# Mutating a minibinder against an ImmA/IrrE family metallo-endopeptidase

The target is an ImmA/IrrE family metallo-endopeptidase from Peptostreptococcaceae, possibly one domain of a larger protein. The site is mostly a surface of strands and the loops joining them, and a 70-residue minibinder lies against it with two helices. Every structure here is predicted, and the changes in binding are a computer model's assessment of those structures, not measurements.

Target sequence: MTSNIPKLVSSLIKKYNTRDPYVLAECLDIEIIEYNLSTAYGMYKLVNRNKFIFLNSKLDEITKRFVLSHELGHAILHRTSPGFYFKNHTLMKTSIYEIEANTFAAELIISDNEFKEFLNYGYTISQMASYFNVTEDLIKLKLDNL

Starting binder: RERRRFRRFVRAVRDFVEDLARNPGRIDDDDRRFLKVLVDVFASRYERYKGDPEFRRVYRLLLRLYRRLR

A model of the two together, with the target as the first chain:
Amino acid sequence: MTSNIPKLVSSLIKKYNTRDPYVLAECLDIEIIEYNLSTAYGMYKLVNRNKFIFLNSKLDEITKRFVLSHELGHAILHRTSPGFYFKNHTLMKTSIYEIEANTFAAELIISDNEFKEFLNYGYTISQMASYFNVTEDLIKLKLDNL
Amino acid sequence: RERRRFRRFVRAVRDFVEDLARNPGRIDDDDRRFLKVLVDVFASRYERYKGDPEFRRVYRLLLRLYRRLR
């Protein structure tokens, strides 16, 4: 399952010529609704065949980009489930589905080839976070998944 | 495109709320949490869309359902 996610992400990037999750969402007819969510960073919902991603408008741009990429993972990888399988994202947060969404997000944001090159040249976690425009925590997650 | 996309969202919410209202015994805690999100989204957009009759009607239905469940 997770071994196919890099291939899927690569084909999406090639097809739409973008790694930008906002552009990709538009290309895939996924509506982004930004709003001040009191208790969540983001949410994906399938409502009567319409795909919606709700993003917490109070998040900084780096965090918002990761959260959007994570919710895109749900929208793309988990869309084929019967009925309202992903209607309740809370029940799935600690499951294989959350692992898959994180894998999708990391692969969309950070190219494996570029990441390995930076490791080979000895760039620090801080330098890589700056280059990829992500948090240091996401770089550490990418390292853990190598 | 923004107004057209938001009106598509409003219609999806209408259908969702009407379905829940027909079967209120099937509404679970996740539905209640999502209804709260929908209320907050509609409230945040009220000044921009208050002139739209469909928006007002759906917002009224949404509030009526949400208040019944509290």

Initially, the binder's helix 1 rests Phe9 on target Ile33, Phe52 and Phe54, while Arg8 pairs with target Asp29. From helix 2, Phe34, Val37 and Val41 cover a stretch including target Tyr35, Met43 and Phe54.

Each step mutates the best design so far, called the reference, and is compared with it. Mutations are always in the binder, and they come in pairs, so individual contributions are inferred.

## Step 1: F9Y + F34H

F9Y + F34H is predicted to be strongly deleterious. In the reference, Phe9 covers target Ile33, Phe52 and Phe54, and Phe34 covers target Met43, Lys45, Val47 and Phe54. The mutant has no reliable docked model, so its contacts are unknown. Both substitutions bring polar atoms to largely greasy surfaces, where shedding water would plausibly be costly.

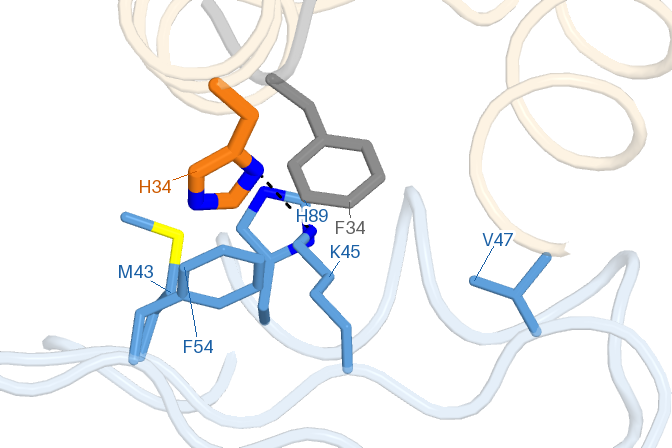
F34H beside target Met43, Lys45, Val47 and Phe54, with the old side chain in gray, the new one in orange and target residues in blue. Dashes in these pictures mark polar contacts in a single prediction; the discussion ignores those that don't recur across predictions.

## Step 2: R8K + F16M

R8K + F16M is expected to hurt. Lys8 keeps the salt bridge to target Asp29 and adds one to Glu31, while Met16 touches target Val47 as Phe16 did. Neither swap looks damaging locally, but binder Val41 loses its packing against target Ile33 and Phe54, which may account for the decline.

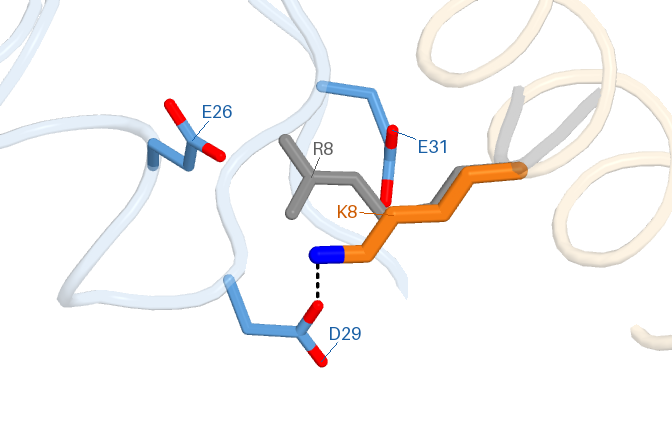
R8K near target Glu26, Asp29 and Glu31, with the old binder superimposed on the new pose.

## Step 3: R1Q + D15T

R1Q + D15T is predicted to be beneficial and becomes the reference. Position 1 has no lasting contact with the target as either residue. Asp15 only grazed target Asn48, whereas Thr15 packs against it. An uncharged side chain with a methyl group may settle more easily against this loop than a carboxylate.

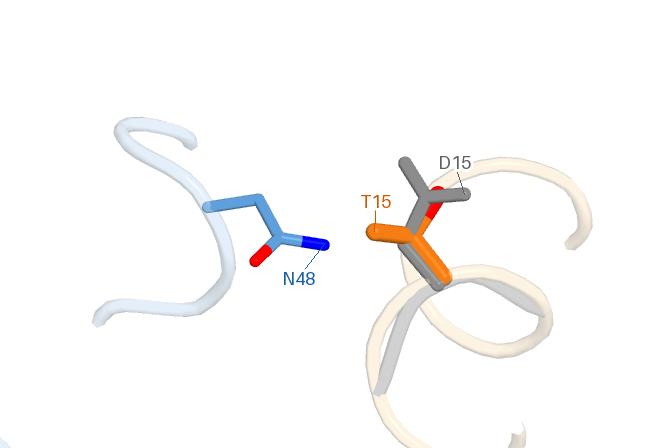
D15T next to target Asn48.

## Step 4: R8I + F9A

With R8I + F9A, predicted binding falls sharply. Ile8 cannot form the salt bridge to target Asp29 and merely brushes Asn50. Ala9 still reaches target Phe52 but leaves Ile33 and Phe54, and binder Val37 comes off target Met43. Helix 1 thus gives up a charge pair and much of its hydrophobic contact together.

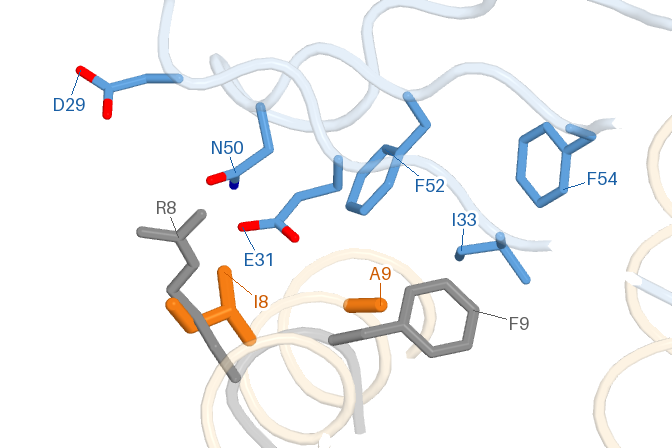
R8I and F9A with target Asp29, Glu31, Ile33, Asn50, Phe52 and Phe54.

## Step 5: R8K + K36Q

The prediction for R8K + K36Q is deleterious. Lys8 again pairs with target Asp29 and Glu31, and position 36 has no persistent contact before or after, so the contacts offer no clear cause. Lysine has now fared worse with two different partners, hinting that arginine's broad guanidinium group offers something beyond charge.

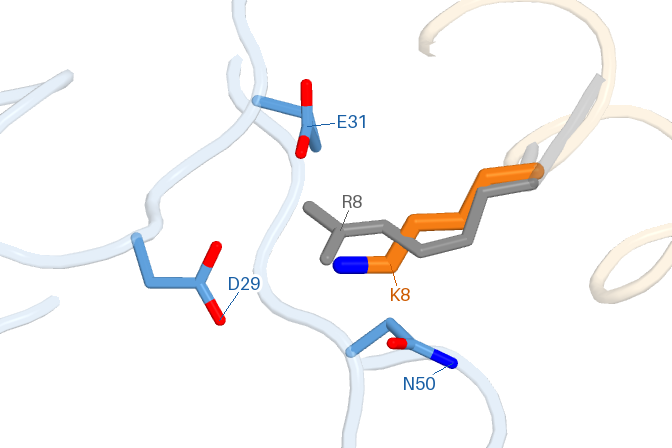
R8K facing target Asp29, Glu31 and Asn50.

## Step 6: A12V + R45F

A12V + R45F is predicted to be neutral, leaving the reference unchanged. Val12 extends alanine's contact with target Phe52 to Val47 and Asn50. Phe45 trades a hydrogen bond to the target's Glu34 backbone for packing on Ile33. Meanwhile, binder Thr15, Val37 and Val41 lose contact with target Asn48, Leu37 and Ile33, respectively, so gains and losses may cancel.

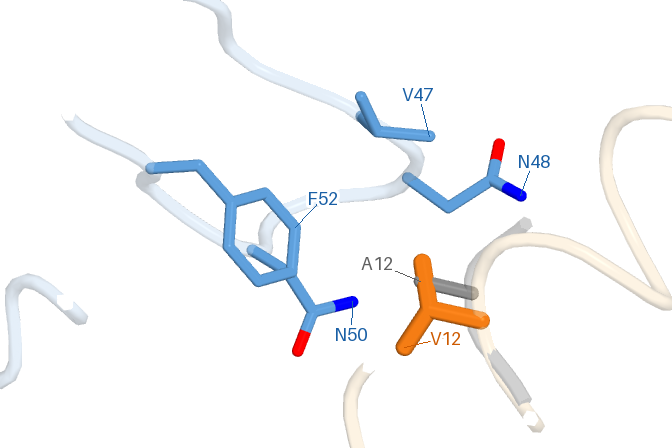
A12V among target Val47, Asn48, Asn50 and Phe52.

## Step 7: R5A + S44V

R5A + S44V is expected to hurt badly. Arg5 formed a salt bridge with target Glu26 and lay against Glu31, whereas Ala5 hardly reaches Glu31. Val44 loses serine's faint contact with target Tyr35, and binder Val41 slips off target Ile33. Either the shortened side chain at 5 or the nonpolar, branched one at 44 could be responsible.

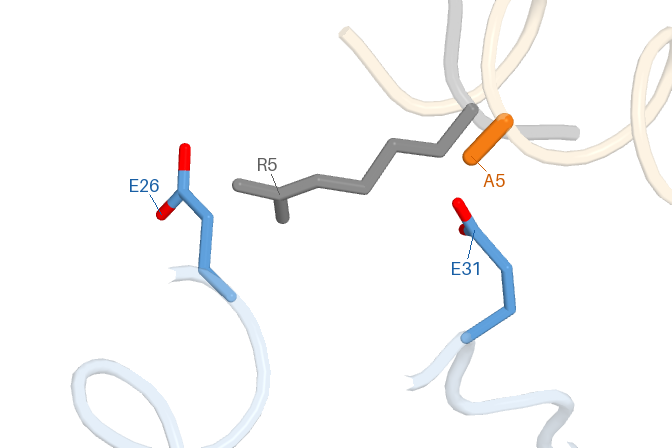
R5A near target Glu26 and Glu31.

## Step 8: F9L + S44N

F9L + S44N is expected to help, and both mutations carry forward. Leu9 covers the same target residues as phenylalanine: Ile33, Phe52 and Phe54. Asn44 lightly touches target Asn36 instead of Tyr35.

Helix 1 also adjusts. Arg5 switches its salt bridge from target Glu26 to Glu31, Arg8 packs against Glu31 and Ala12 against Asn50, while Thr15 and Phe16 loosen from target Asn48 and Val47. Leucine may let the helix seat better while staying large and nonpolar enough for the patch.

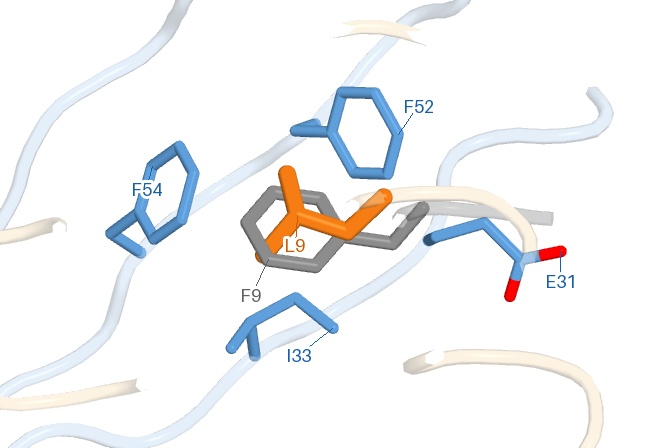
F9L against target Glu31, Ile33, Phe52 and Phe54.

## Step 9: F16Y + L38F

A large predicted loss follows F16Y + L38F. Tyr16 lies against target Lys45 instead of skimming Val47, and Phe38 adds target Met43 to leucine's contact with Phe54. However, the binder shifts, and its Phe34 leaves target Val47 and Phe54 for Gly83 and Phe84. The added bulk probably crowds Phe34 out of its seat.

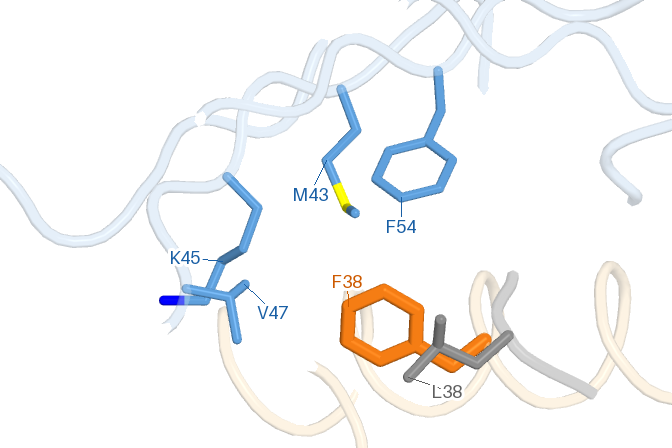
L38F beside target Met43, Lys45, Val47 and Phe54.

## Step 10: T15P + R48E

T15P + R48E comes out neutral in the prediction and is not kept. Pro15 just grazes target Asn48, where Thr15 had no stable contact in this reference, and position 48 stays clear of the target. Binder Asp40 gains hydrogen bonds to target Ser38, perhaps offset by losses that include Arg45's bond to the target's Glu34 backbone.

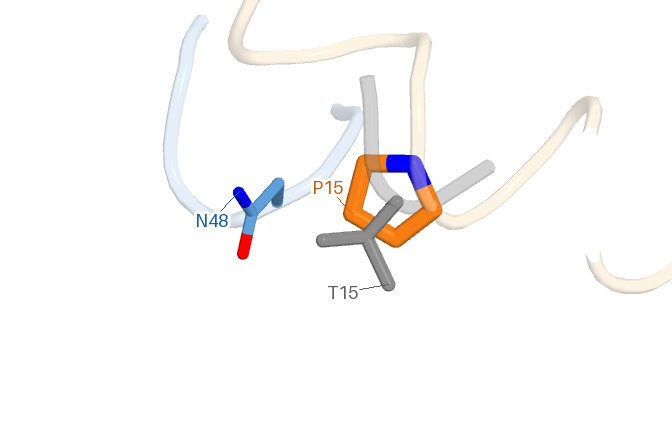
T15P next to target Asn48.

## Step 11: R45I + R48E

R45I + R48E is predicted to be beneficial, giving a new reference. Ile45 gives up the hydrogen bond to the target's Glu34 backbone and packs against Tyr35, whose ring suits a hydrophobic partner. Binder Ala12, Thr15 and Lys36 also gain contact with target Val47, Asn48 and Thr39, respectively. Glu48 still makes no lasting contact and was part of a neutral pair in step 10, so Ile45 is the likelier contributor.

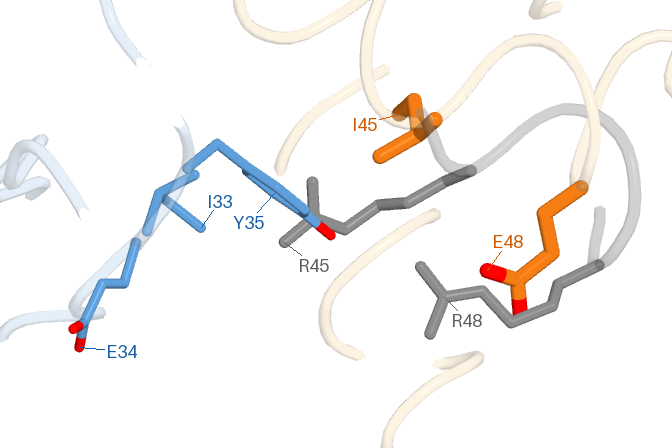
R45I and R48E with target Ile33, Glu34 and Tyr35.

## Step 12: F34E + K36Q

F34E + K36Q is expected to hurt. Glu34 forms a salt bridge with target Lys45 and still touches Met43, but loses Val47 and Phe54. Gln36 retains lysine's hydrogen bond to target Ser38 without the packing on Thr39. Binder Arg8 also loses its bridge to target Asp29. The new charge pair seems poor compensation for an aromatic ring, although K36Q has accompanied a decline before.

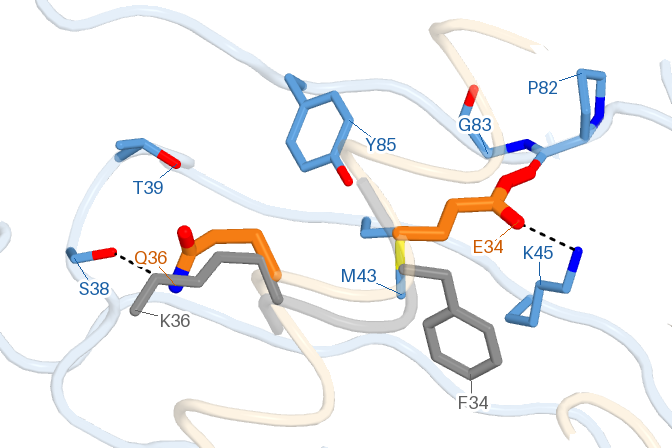
F34E and K36Q with target Ser38, Thr39, Met43, Lys45 and Pro82.

## Step 13: R8Y + N44I

The model rates R8Y + N44I as strongly deleterious. Arg8 bridged target Asp29 and Glu31 and hydrogen-bonded to Asn50, whereas Tyr8 only brushes Phe52. Ile44 stays against target Tyr35, but its side chain cannot replace the hydrogen bond that Asn44 makes to the Asn36 backbone in this reference. Both ends of the interface lose polar anchors.

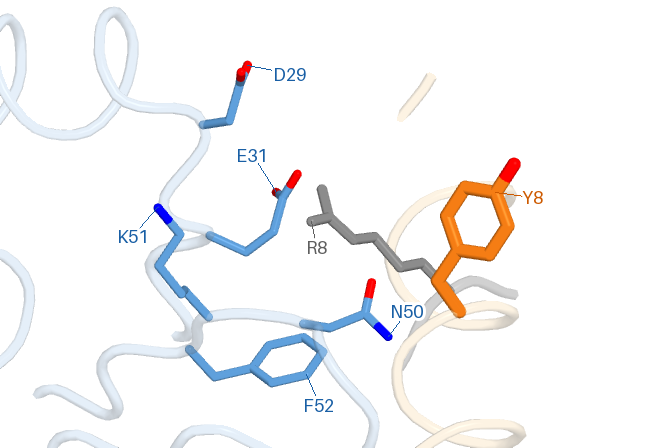
R8Y near target Asp29, Glu31, Asn50 and Phe52.

## Step 14: D29L + D30M

Predicted binding is essentially unchanged by D29L + D30M, so the reference stays. Binder position 29 has no regular partner either way. Met30 drops aspartate's salt bridge to target Lys45 and gains nothing, suggesting that the bridge contributes little, as is common for exposed charge pairs.

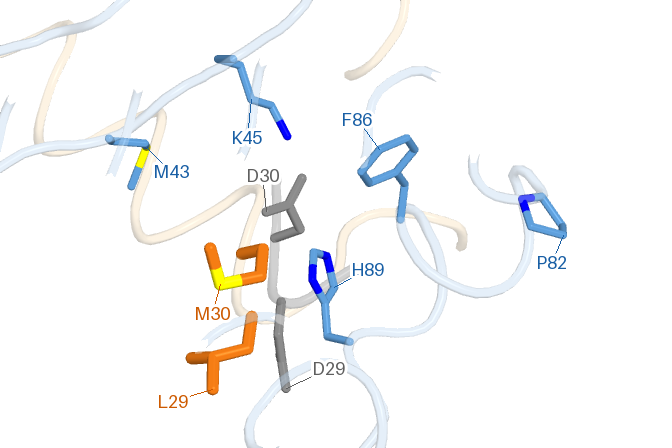
D29L and D30M with target Met43, Lys45, Pro82, Phe86 and His89.

## Step 15: R5V + D30V

R5V + D30V is also predicted to be neutral and is set aside. Val5 keeps packing against target Glu31 but loses the salt bridge and the Ile33 contact. Val30 only skims target Met43 and Lys45. Neither original charge appears essential, so the decline in step 7 may reflect alanine's small size or, quite possibly, S44V.

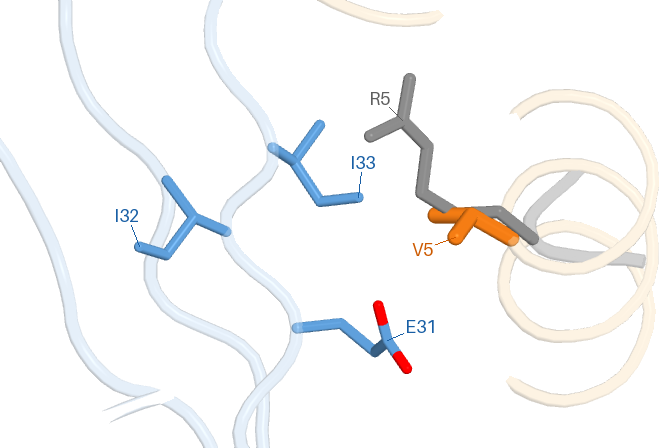
R5V alongside target Glu31, Ile32 and Ile33.

## Step 16: A12S + N44S

A12S + N44S is expected to hurt substantially. Ser12 keeps alanine's contacts with target Val47 and Phe52 and adds a hydrogen bond to Asn50, but places a hydroxyl in nonpolar surroundings. Ser44 still touches target Tyr35 but loses the bond to the Asn36 backbone. Binder Val37 and Asp40 also lose packing on target Leu37 and Ser38, suggesting that helix 2 loosens from this loop.

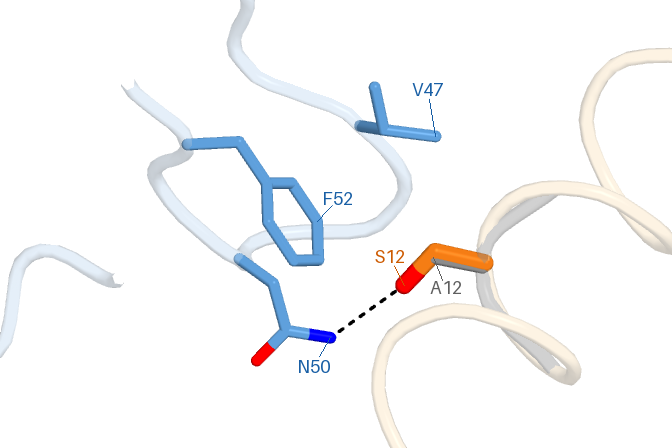
A12S beside target Val47, Asn50 and Phe52.

## What the target wants from a binder

The best design is the reference from step 11, carrying R1Q + F9L + D15T + S44N + R45I + R48E. Its interface is confidently modelled, and it is predicted to bind far better than the starting design.

Final binder: QERRRFRRLVRAVRTFVEDLARNPGRIDDDDRRFLKVLVDVFANIYEEYKGDPEFRRVYRLLLRLYRRLR

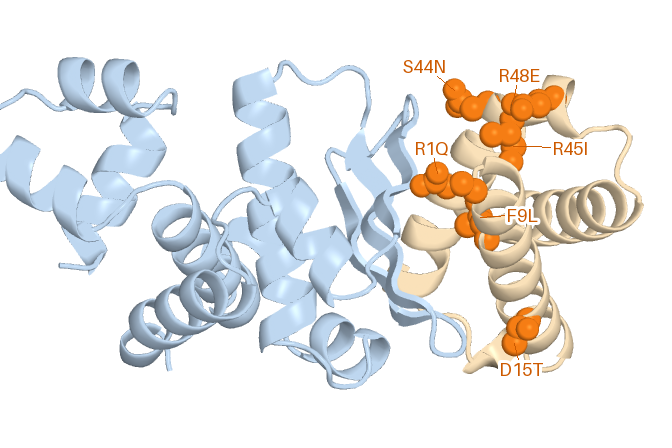
The final complex, with the target in pale blue, the binder in pale orange and side chains that differ from the start as orange spheres.

The predictions favor a hydrophobic center, with binder Leu9, Phe34, Val37, Leu38 and Val41 gathered around target Phe54. Position 9 appears to need a sizable nonpolar side chain, and position 34 is best left as phenylalanine. Alanine or valine suits position 12, against target Val47 and Phe52, and isoleucine suits position 45, against target Tyr35.

Around that center, they favor Arg8 for target Asp29, Glu31 and Asn50, and Asn44 for the target's Asn36 backbone. Lys36 and Asp40 engage the loop at target Ser38, and Thr15 meets target Asn48. The salt bridges from binder positions 5 and 30 look dispensable.

The changes to avoid, each seen only in pairs, are replacing Arg8, even with lysine; trading Asn44 for serine or a branched hydrophobe; swapping Lys36 for glutamine; shrinking position 9 to alanine; adding polar groups at 9, 12 or 34; and adding bulk at 16 and 38 together.